Designing a nanobody against an Arthrobacter DUF1918 protein

The target is a DUF1918 domain-containing protein from Arthrobacter, and the sequence used may be just one domain of it. The site is mostly β-strand, with a short helical segment and an acidic loop alongside.

Target sequence: MSRSPSHYRVRVRNLNDLRRGDQVEAMIRSVVHHRGKVLDLAPGLGAVWIRTDAGRRALIHTDEYRLWQVLPAEAG

Starting nanobody: QVQLQESGGGLVQPGGSLRLSCSASGSSISNYNMGWYRQALGKQRELVANILRSGKAGYIDSVKGRFTISRDNAKNMVYLQMNSLKPEDTAVYFCNAQGPGRDSDPDFGEYWGQGTQVTVSS

Here is the predicted structure of the unmutated complex.
Amino acid sequence: MSRSPSHYRVRVRNLNDLRRGDQVEAMIRSVVHHRGKVLDLAPGLGAVWIRTDAGRRALIHTDEYRLWQVLPAEAG
Amino acid sequence: QVQLQESGGGLVQPGGSLRLSCSASGSSISNYNMGWYRQALGKQRELVANILRSGKAGYIDSVKGRFTISRDNAKNMVYLQMNSLKPEDTAVYFCNAQGPGRDSDPDFGEYWGQGTQVTVSS
Repeated sequence: MSRSPSHYRVRVRNLNDLRRGDQVEAMIRSVVHHRGKVLDLAPGLGAVWIRTDAGRRALIHTDEYRLWQVLPAEAG
Repeated sequence: QVQLQESGGGLVQPGGSLRLSCSASGSSISNYNMGWYRQALGKQRELVANILRSGKAGYIDSVKGRFTISRDNAKNMVYLQMNSLKPEDTAVYFCNAQGPGRDSDPDFGEYWGQGTQVTVSS
């Protein structure tokens, strides 16, 4: 009955795997706190700058959030 | 909404030290992640160091071992101790605060000071 999701999430375990423009979600306990696109990386600090869907710039620390990359499903 | 004012910049010789201060007002910084950025003439602003509300500090490689960020939540102050200064450290230094929580939370956002000039020259 349900259709396959158009997108899926992959846990970001190495920030250097991210690229500018990648879609990401930052979560605490399975709740998405921030959703947006990667602007730049702060690899020495364990952090990434994003532009949130609301248009704001934020520095997201993996010490405070679990970070997930959002990818289109194979047909997308 | 937090307001930030930097102080402590100046002219020093290579190998010298400076201590920058960032005085916050309007809100307690206890829930903010705080940082120092710098912008050299003709260059983009770059993160130098940050300190999380937890107290955990981080640094870019070029300043590790020479710079120390600290915070005093009771005084609403953030500091950057800069030792073994090099000409390459010459820049305007800016204090930054990142508010916590979701986009809808009242303190969320980036807040900046006006900057303080650091010049390292013979």

Numbering is sequential along each chain, not by an antibody scheme. All structures and effects on binding here are computed from models, not measured.

At the start, the binder's CDR1 and CDR2 meet target H61, D63 and E64, its framework Y37 and L47 cover target W49, and its CDR3 reaches target H33, H34, T52 and R56 to L59. Each step mutates binder positions in the working design, the best so far, and is compared with it.

1. What follows from L to T at position 52 and F to L at position 108? L52 rests on target H61, while F108 lies against target H34 and R56. Prediction: The pair ranks far lower, with no reliable binding geometry. Both side chains shrink, so lost nonpolar contact may be responsible.

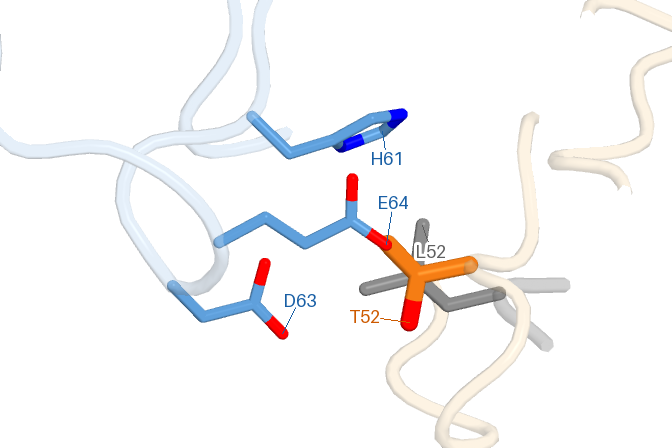
L to T at position 52 near target H61, D63 and E64, with the old side chain gray, the new one orange and target residues blue. Only one of the repeated predictions is pictured each time, with dashes for its possible hydrogen bonds; only those that persist from model to model count as bonds in the text.

2. What does G to Y at position 101 do? The glycine backbone hydrogen-bonds to target H34. Prediction: The calculation strongly disfavors it and finds no dependable complex. This part of CDR3 may need glycine's small size or backbone freedom.

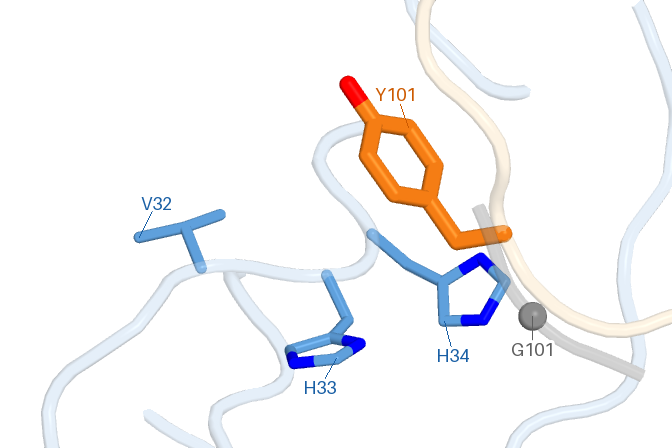
G to Y at position 101, with target V32, H33 and H34.

3. How do G to E at position 58, G to L at position 101 and F to Y at position 108 fare? G58 grazes target L45, G101 bonds to target H34, and F108 contacts target H34 and R56. Prediction: A much weaker binder is expected, its placement uncertain. Losing G101 could be enough, given step 2.

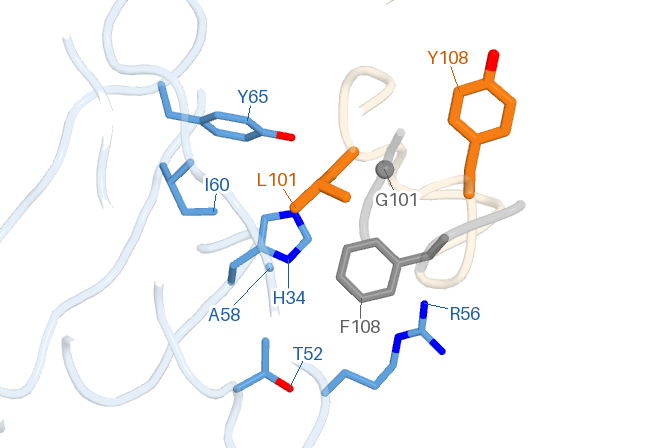
G to L at position 101 and F to Y at position 108, with target H34, R56 and Y65.

4. What about G to S at position 101 with E to D at position 110? G101 bonds to target H34, and E110 forms a salt bridge with target R57. Prediction: The variant ranks far lower and cannot be placed with confidence. Even serine may disturb the loop, or the shorter acid may fall short of the arginine.

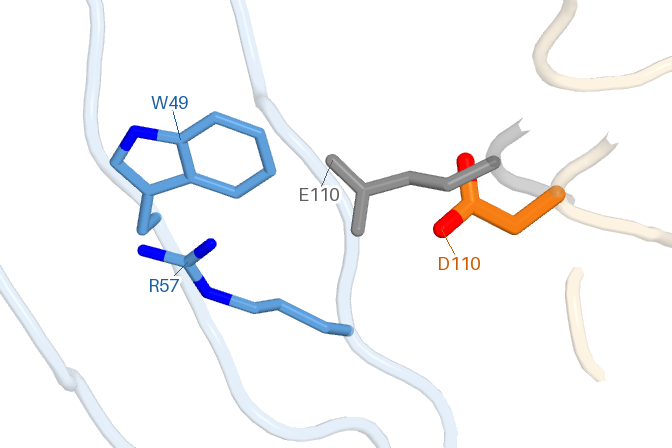
E to D at position 110, with target W49 and R57.

5. How does CDR2 respond to N to A at position 50, L to E at position 52 and Y to I at position 59? N50 hydrogen-bonds to target H61, L52 leans on it, and Y59 skims target G44 and L45. Prediction: The set is heavily disfavored, with no trustworthy geometry. An acid near target D63 and E64 could be repelled, though no mutation is isolated.

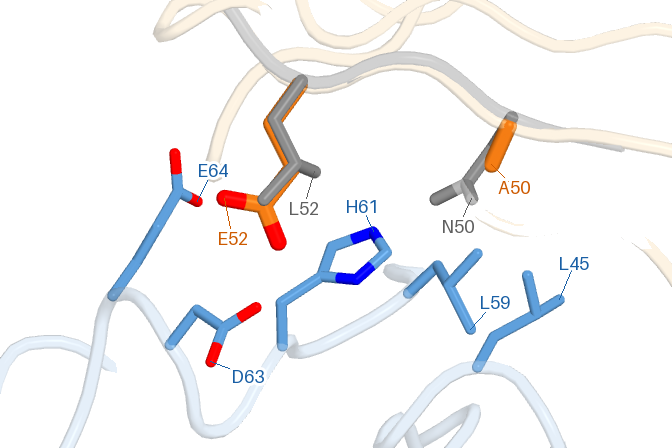
L to E at position 52 and N to A at position 50, overlaid on the earlier pose with target H61, D63 and E64.

6. What comes of D to F at position 103? The aspartate touches and hydrogen-bonds to target T52. Prediction: Binding is expected to be much weaker, and the model settles on no arrangement. A bulky ring unable to hydrogen-bond probably suits this polar spot poorly.

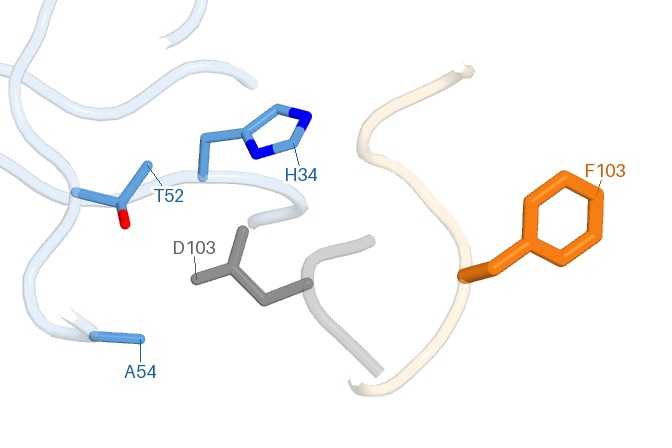
D to F at position 103, overlaid on the earlier pose with target H34, T52 and A54.

7. How do G to R at position 58 and Q to F at position 98 compare? G58 grazes target L45, while Q98 touches target A58 and hydrogen-bonds to the target L59 backbone. Prediction: The pair ranks higher and becomes the working design. R58 lies along target L45 and forms a salt bridge with target D63, and F98 covers target A58 and L59. Binder N50 trades its hydrogen bond to target H61 for close contact. Charge pairing and nonpolar burial may both help.

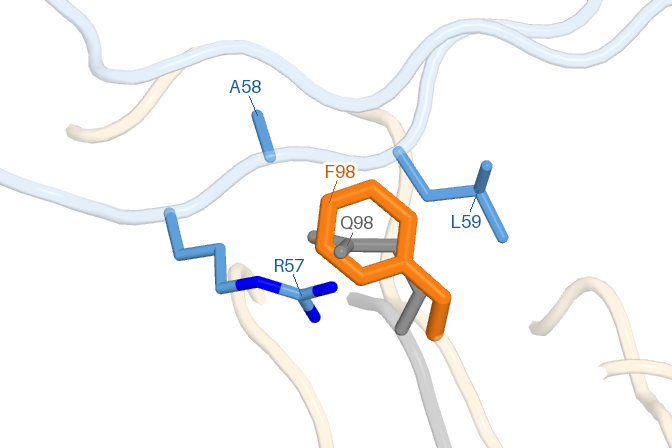
Q to F at position 98, with target R57, A58 and L59.

8. What results from N to P at position 50, L to F at position 52 and F to W at position 98? N50 touches target H61, L52 spans target H61, D63 and E64, and F98 covers target A58 and L59. Prediction: The calculation disfavors the trio. W98 also reaches target W49 and R57, and P50 reaches target L45, but F52 leaves target E64 and binder P100 loses backbone hydrogen bonds to target H34 and Y65. The larger rings may displace the loops.

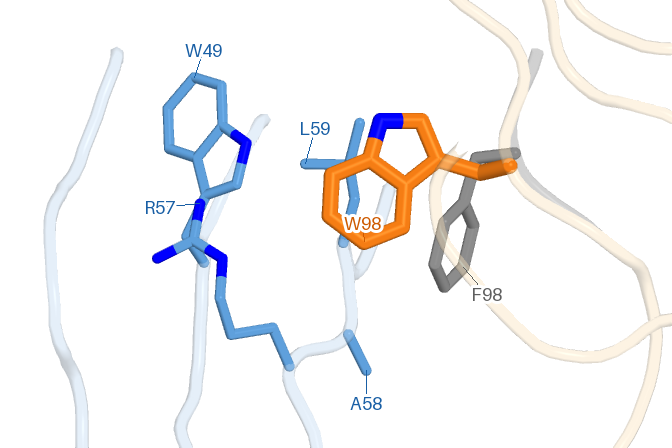
F to W at position 98, with target W49, R57, A58 and L59.

9. What is the effect of L to R at position 52? The leucine sits against target H61, D63 and E64. Prediction: It ranks far lower. R52 keeps those contacts, bonds to the target L45 backbone and forms a salt bridge with target D63, but binder R58 loses its own bridge there and binder K56 loses close contact. A further positive charge seems to compete for the same acid.

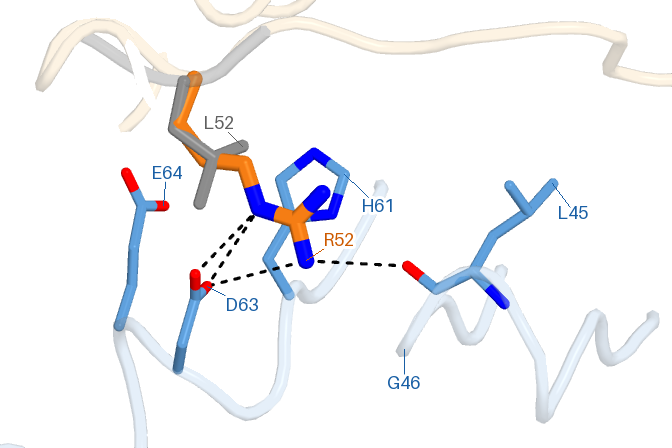
L to R at position 52, with target L45, H61, D63 and E64.

10. Where do R to Y at position 58 and F to M at position 98 lead? R58 touches target L45 and pairs with target D63, and F98 covers target A58 and L59. Prediction: A much weaker binder is expected. Y58 touches target L45 and H61 but offers target D63 only a hydrogen bond, while M98 loses target L59. Both apparent gains of step 7 are eroded.

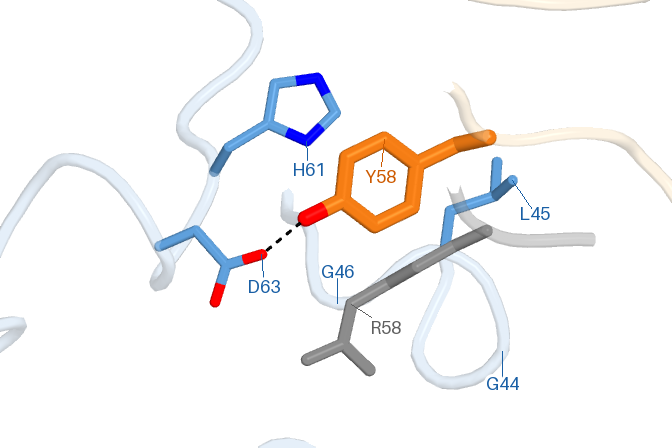
R to Y at position 58, with target L45, H61 and D63.

11. What happens with L to Q at position 52, G to D at position 101 and D to G at position 103? L52 meets target H61, D63 and E64, G101 bonds to target H34, and D103 now only brushes target A54 and R56. Prediction: The combination is strongly disfavored, with no credible complex. The changes at 52 and 101 are both suspects, so little is learned about 103.

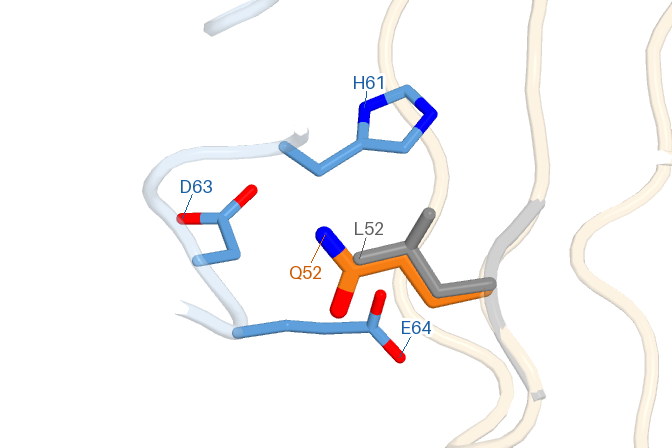
L to Q at position 52, overlaid on the earlier pose with target H61, D63 and E64.

12. How do L to D at position 52 and K to S at position 56 perform? L52 adjoins target H61, D63 and E64, and K56 forms a salt bridge with target D63. Prediction: They rank far lower, and the docking is uncertain. Adding an acid and removing a base probably works against this negatively charged loop.

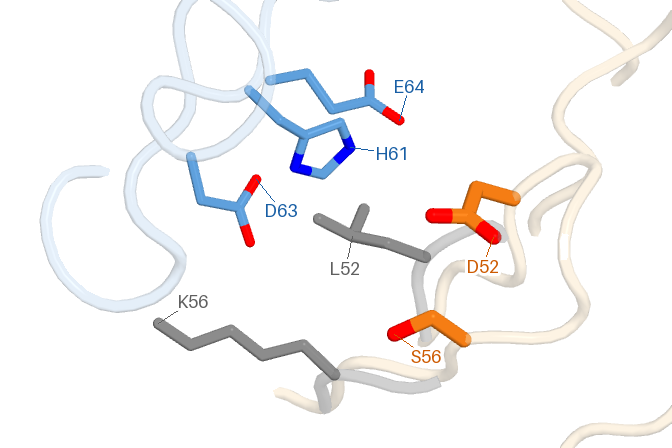
L to D at position 52 and K to S at position 56, with target H61, D63 and E64.

13. What does F to L at position 98 do? The ring lies over target A58 and L59. Prediction: The calculation heavily disfavors it and yields no reliable placement. Being nonpolar is apparently not enough, and the ring's size and flat shape likely matter.

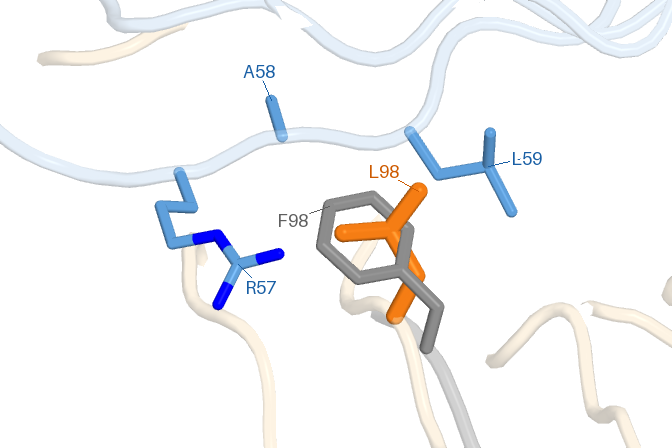
F to L at position 98, with target R57, A58 and L59.

14. What follows from R to Y at position 58 with E to D at position 110? These residues form salt bridges with target D63 and R57, respectively. Prediction: Much weaker binding is expected, with no well-defined complex. Removing one charge and shortening the other's reach could undermine both pairings.

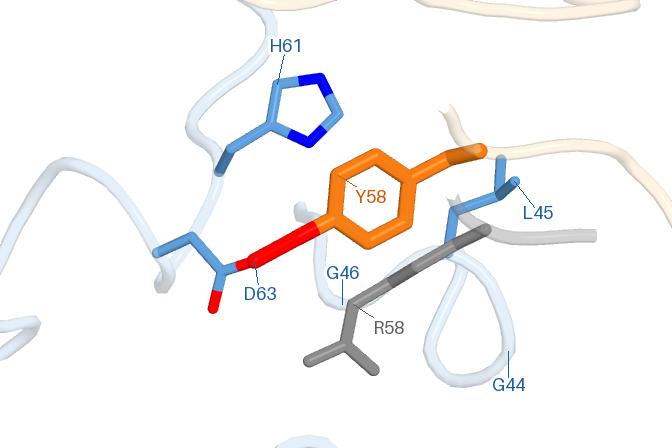
R to Y at position 58, with target L45, H61 and D63.

15. What about G to Q at position 101 and G to E at position 109? G101 bonds to target H34, and G109 scarcely meets target R56. Prediction: The pair ranks far lower. Q101 touches target H34 and Y65 but lacks the backbone bond, and E109 finds no stable partner. Binder P100 and R102 lose their holds too, suggesting a distorted CDR3.

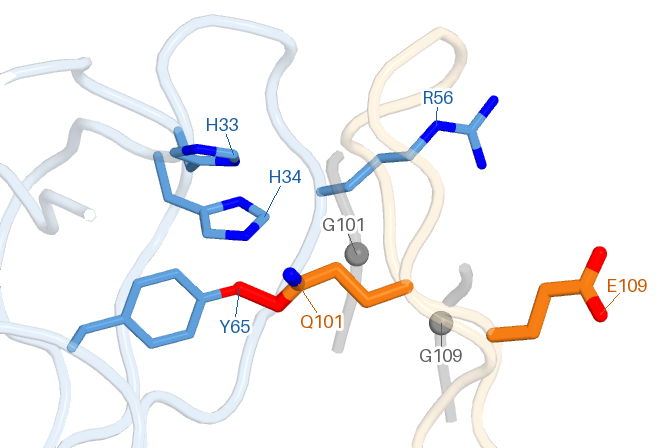
G to Q at position 101 and G to E at position 109, with target H33, H34, R56 and Y65.

16. How do N to I at position 33, F to R at position 98 and R to M at position 102 fare? N33 touches target H61 and hydrogen-bonds to target E64, F98 covers target A58 and L59, and R102 rests on target H33. Prediction: They are strongly disfavored, leaving the geometry unresolved. Losing the ring could suffice, as in step 13, and isoleucine cannot make the asparagine's hydrogen bond.

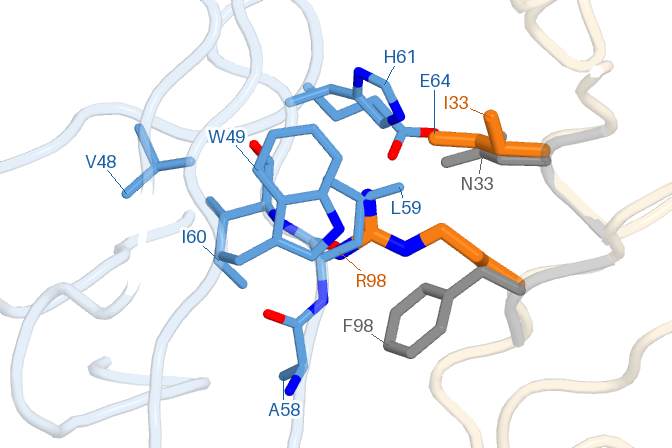
F to R at position 98 and N to I at position 33, overlaid on the earlier pose with target A58, L59, H61 and E64.

17. What comes of D to S at position 103? The aspartate makes only glancing contact with target A54 and R56. Prediction: The calculation favors it, and it becomes the working design. S103 hydrogen-bonds to target H33, H34 and R56, partly through its backbone. The backbones of binder D105 and P106 also bond to target R56, although binder P100 loses its bonds. A small, neutral, polar residue seems to let the loop settle against the strands.

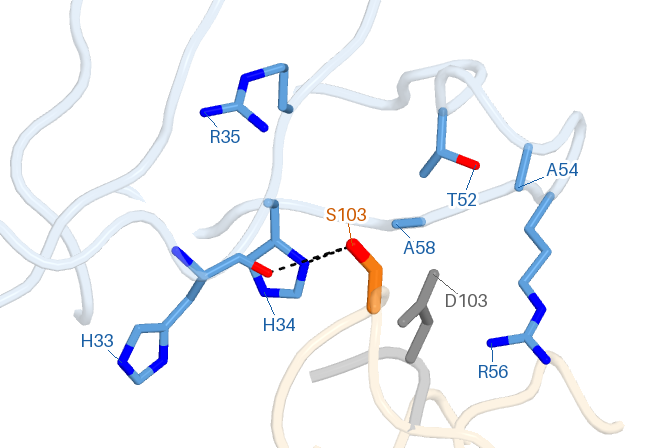
D to S at position 103, with target H33, H34, A54 and R56.

18. What results from R to A at position 102, S to N at position 104 and D to S at position 105? R102 rests on target H33, S104 brushes target H33 and R56, and the D105 backbone bonds to target R56. Prediction: A stronger binder is expected, and all three are carried forward. A102 touches target H33 and H34, N104 hydrogen-bonds to the backbones of target V32 and H33, and S105 keeps the bond to target R56. Binder S103 gives up some contact, but closer pairing with the strand may outweigh that. No mutation can be credited alone.

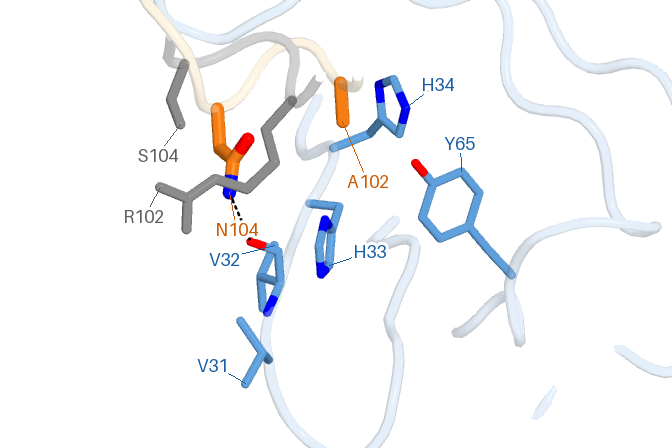
R to A at position 102 and S to N at position 104, with target V32, H33 and H34.

19. How do Y to F at position 59, F to Y at position 98 and A to H at position 102 compare? Y59 grazes target L45, F98 covers target A58 and L59, and A102 touches target H33 and H34. Prediction: The variant ranks lower. F59 stays peripheral and Y98 adds a hydrogen bond to the target L59 backbone, but H102 loses target H34. Binder Y37, R53 and S103 lose hydrogen bonds to target W49, Y65 and H33, respectively, which may outweigh the gain.

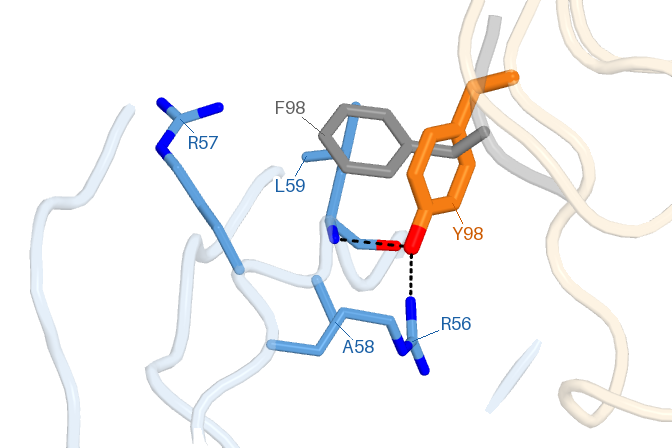
F to Y at position 98, with target R57, A58 and L59.

The best design comes from step 18 and carries the mutations of steps 7, 17 and 18. It ranks far higher than the start, with a confidently predicted interface.

Final nanobody: QVQLQESGGGLVQPGGSLRLSCSASGSSISNYNMGWYRQALGKQRELVANILRSGKARYIDSVKGRFTISRDNAKNMVYLQMNSLKPEDTAVYFCNAFGPGASNSPDFGEYWGQGTQVTVSS

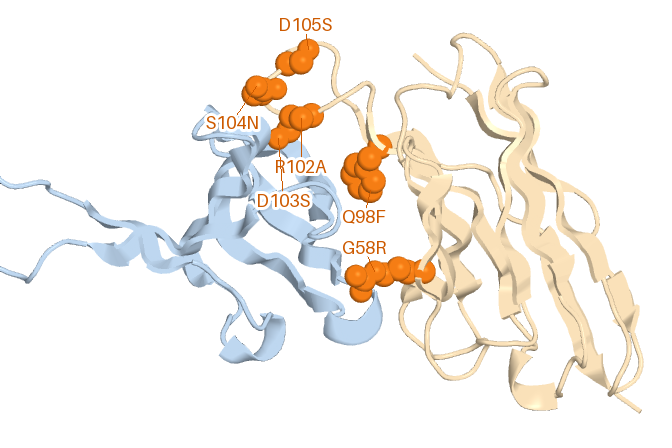
The final complex, with the target pale blue, the binder pale orange and side chains that differ from the start as orange spheres.

Around target H61, D63 and E64, the predictions favor nonpolar leucine at binder position 52, with basic K56 and R58 pairing with the target aspartate. Binder N33 and R53 engage target E64. Over target A58 and L59 they favor phenylalanine at 98, and opposite target R57 they retain the long acid E110.

Along target V32 to H34 and R56, they favor a CDR3 of small or neutral polar residues that hydrogen-bonds largely through its backbone: G101, A102, S103, N104 and S105, supported by P106 and F108. Framework Y37 and L47 cover target W49, but their importance is untested.

The calculations argue against replacing G101, putting a bulky ring at 103, adding charge at 52 or exchanging F98, though many substitutions appear only in combination. A new contact is no guarantee of a higher ranking when it disturbs those already in place.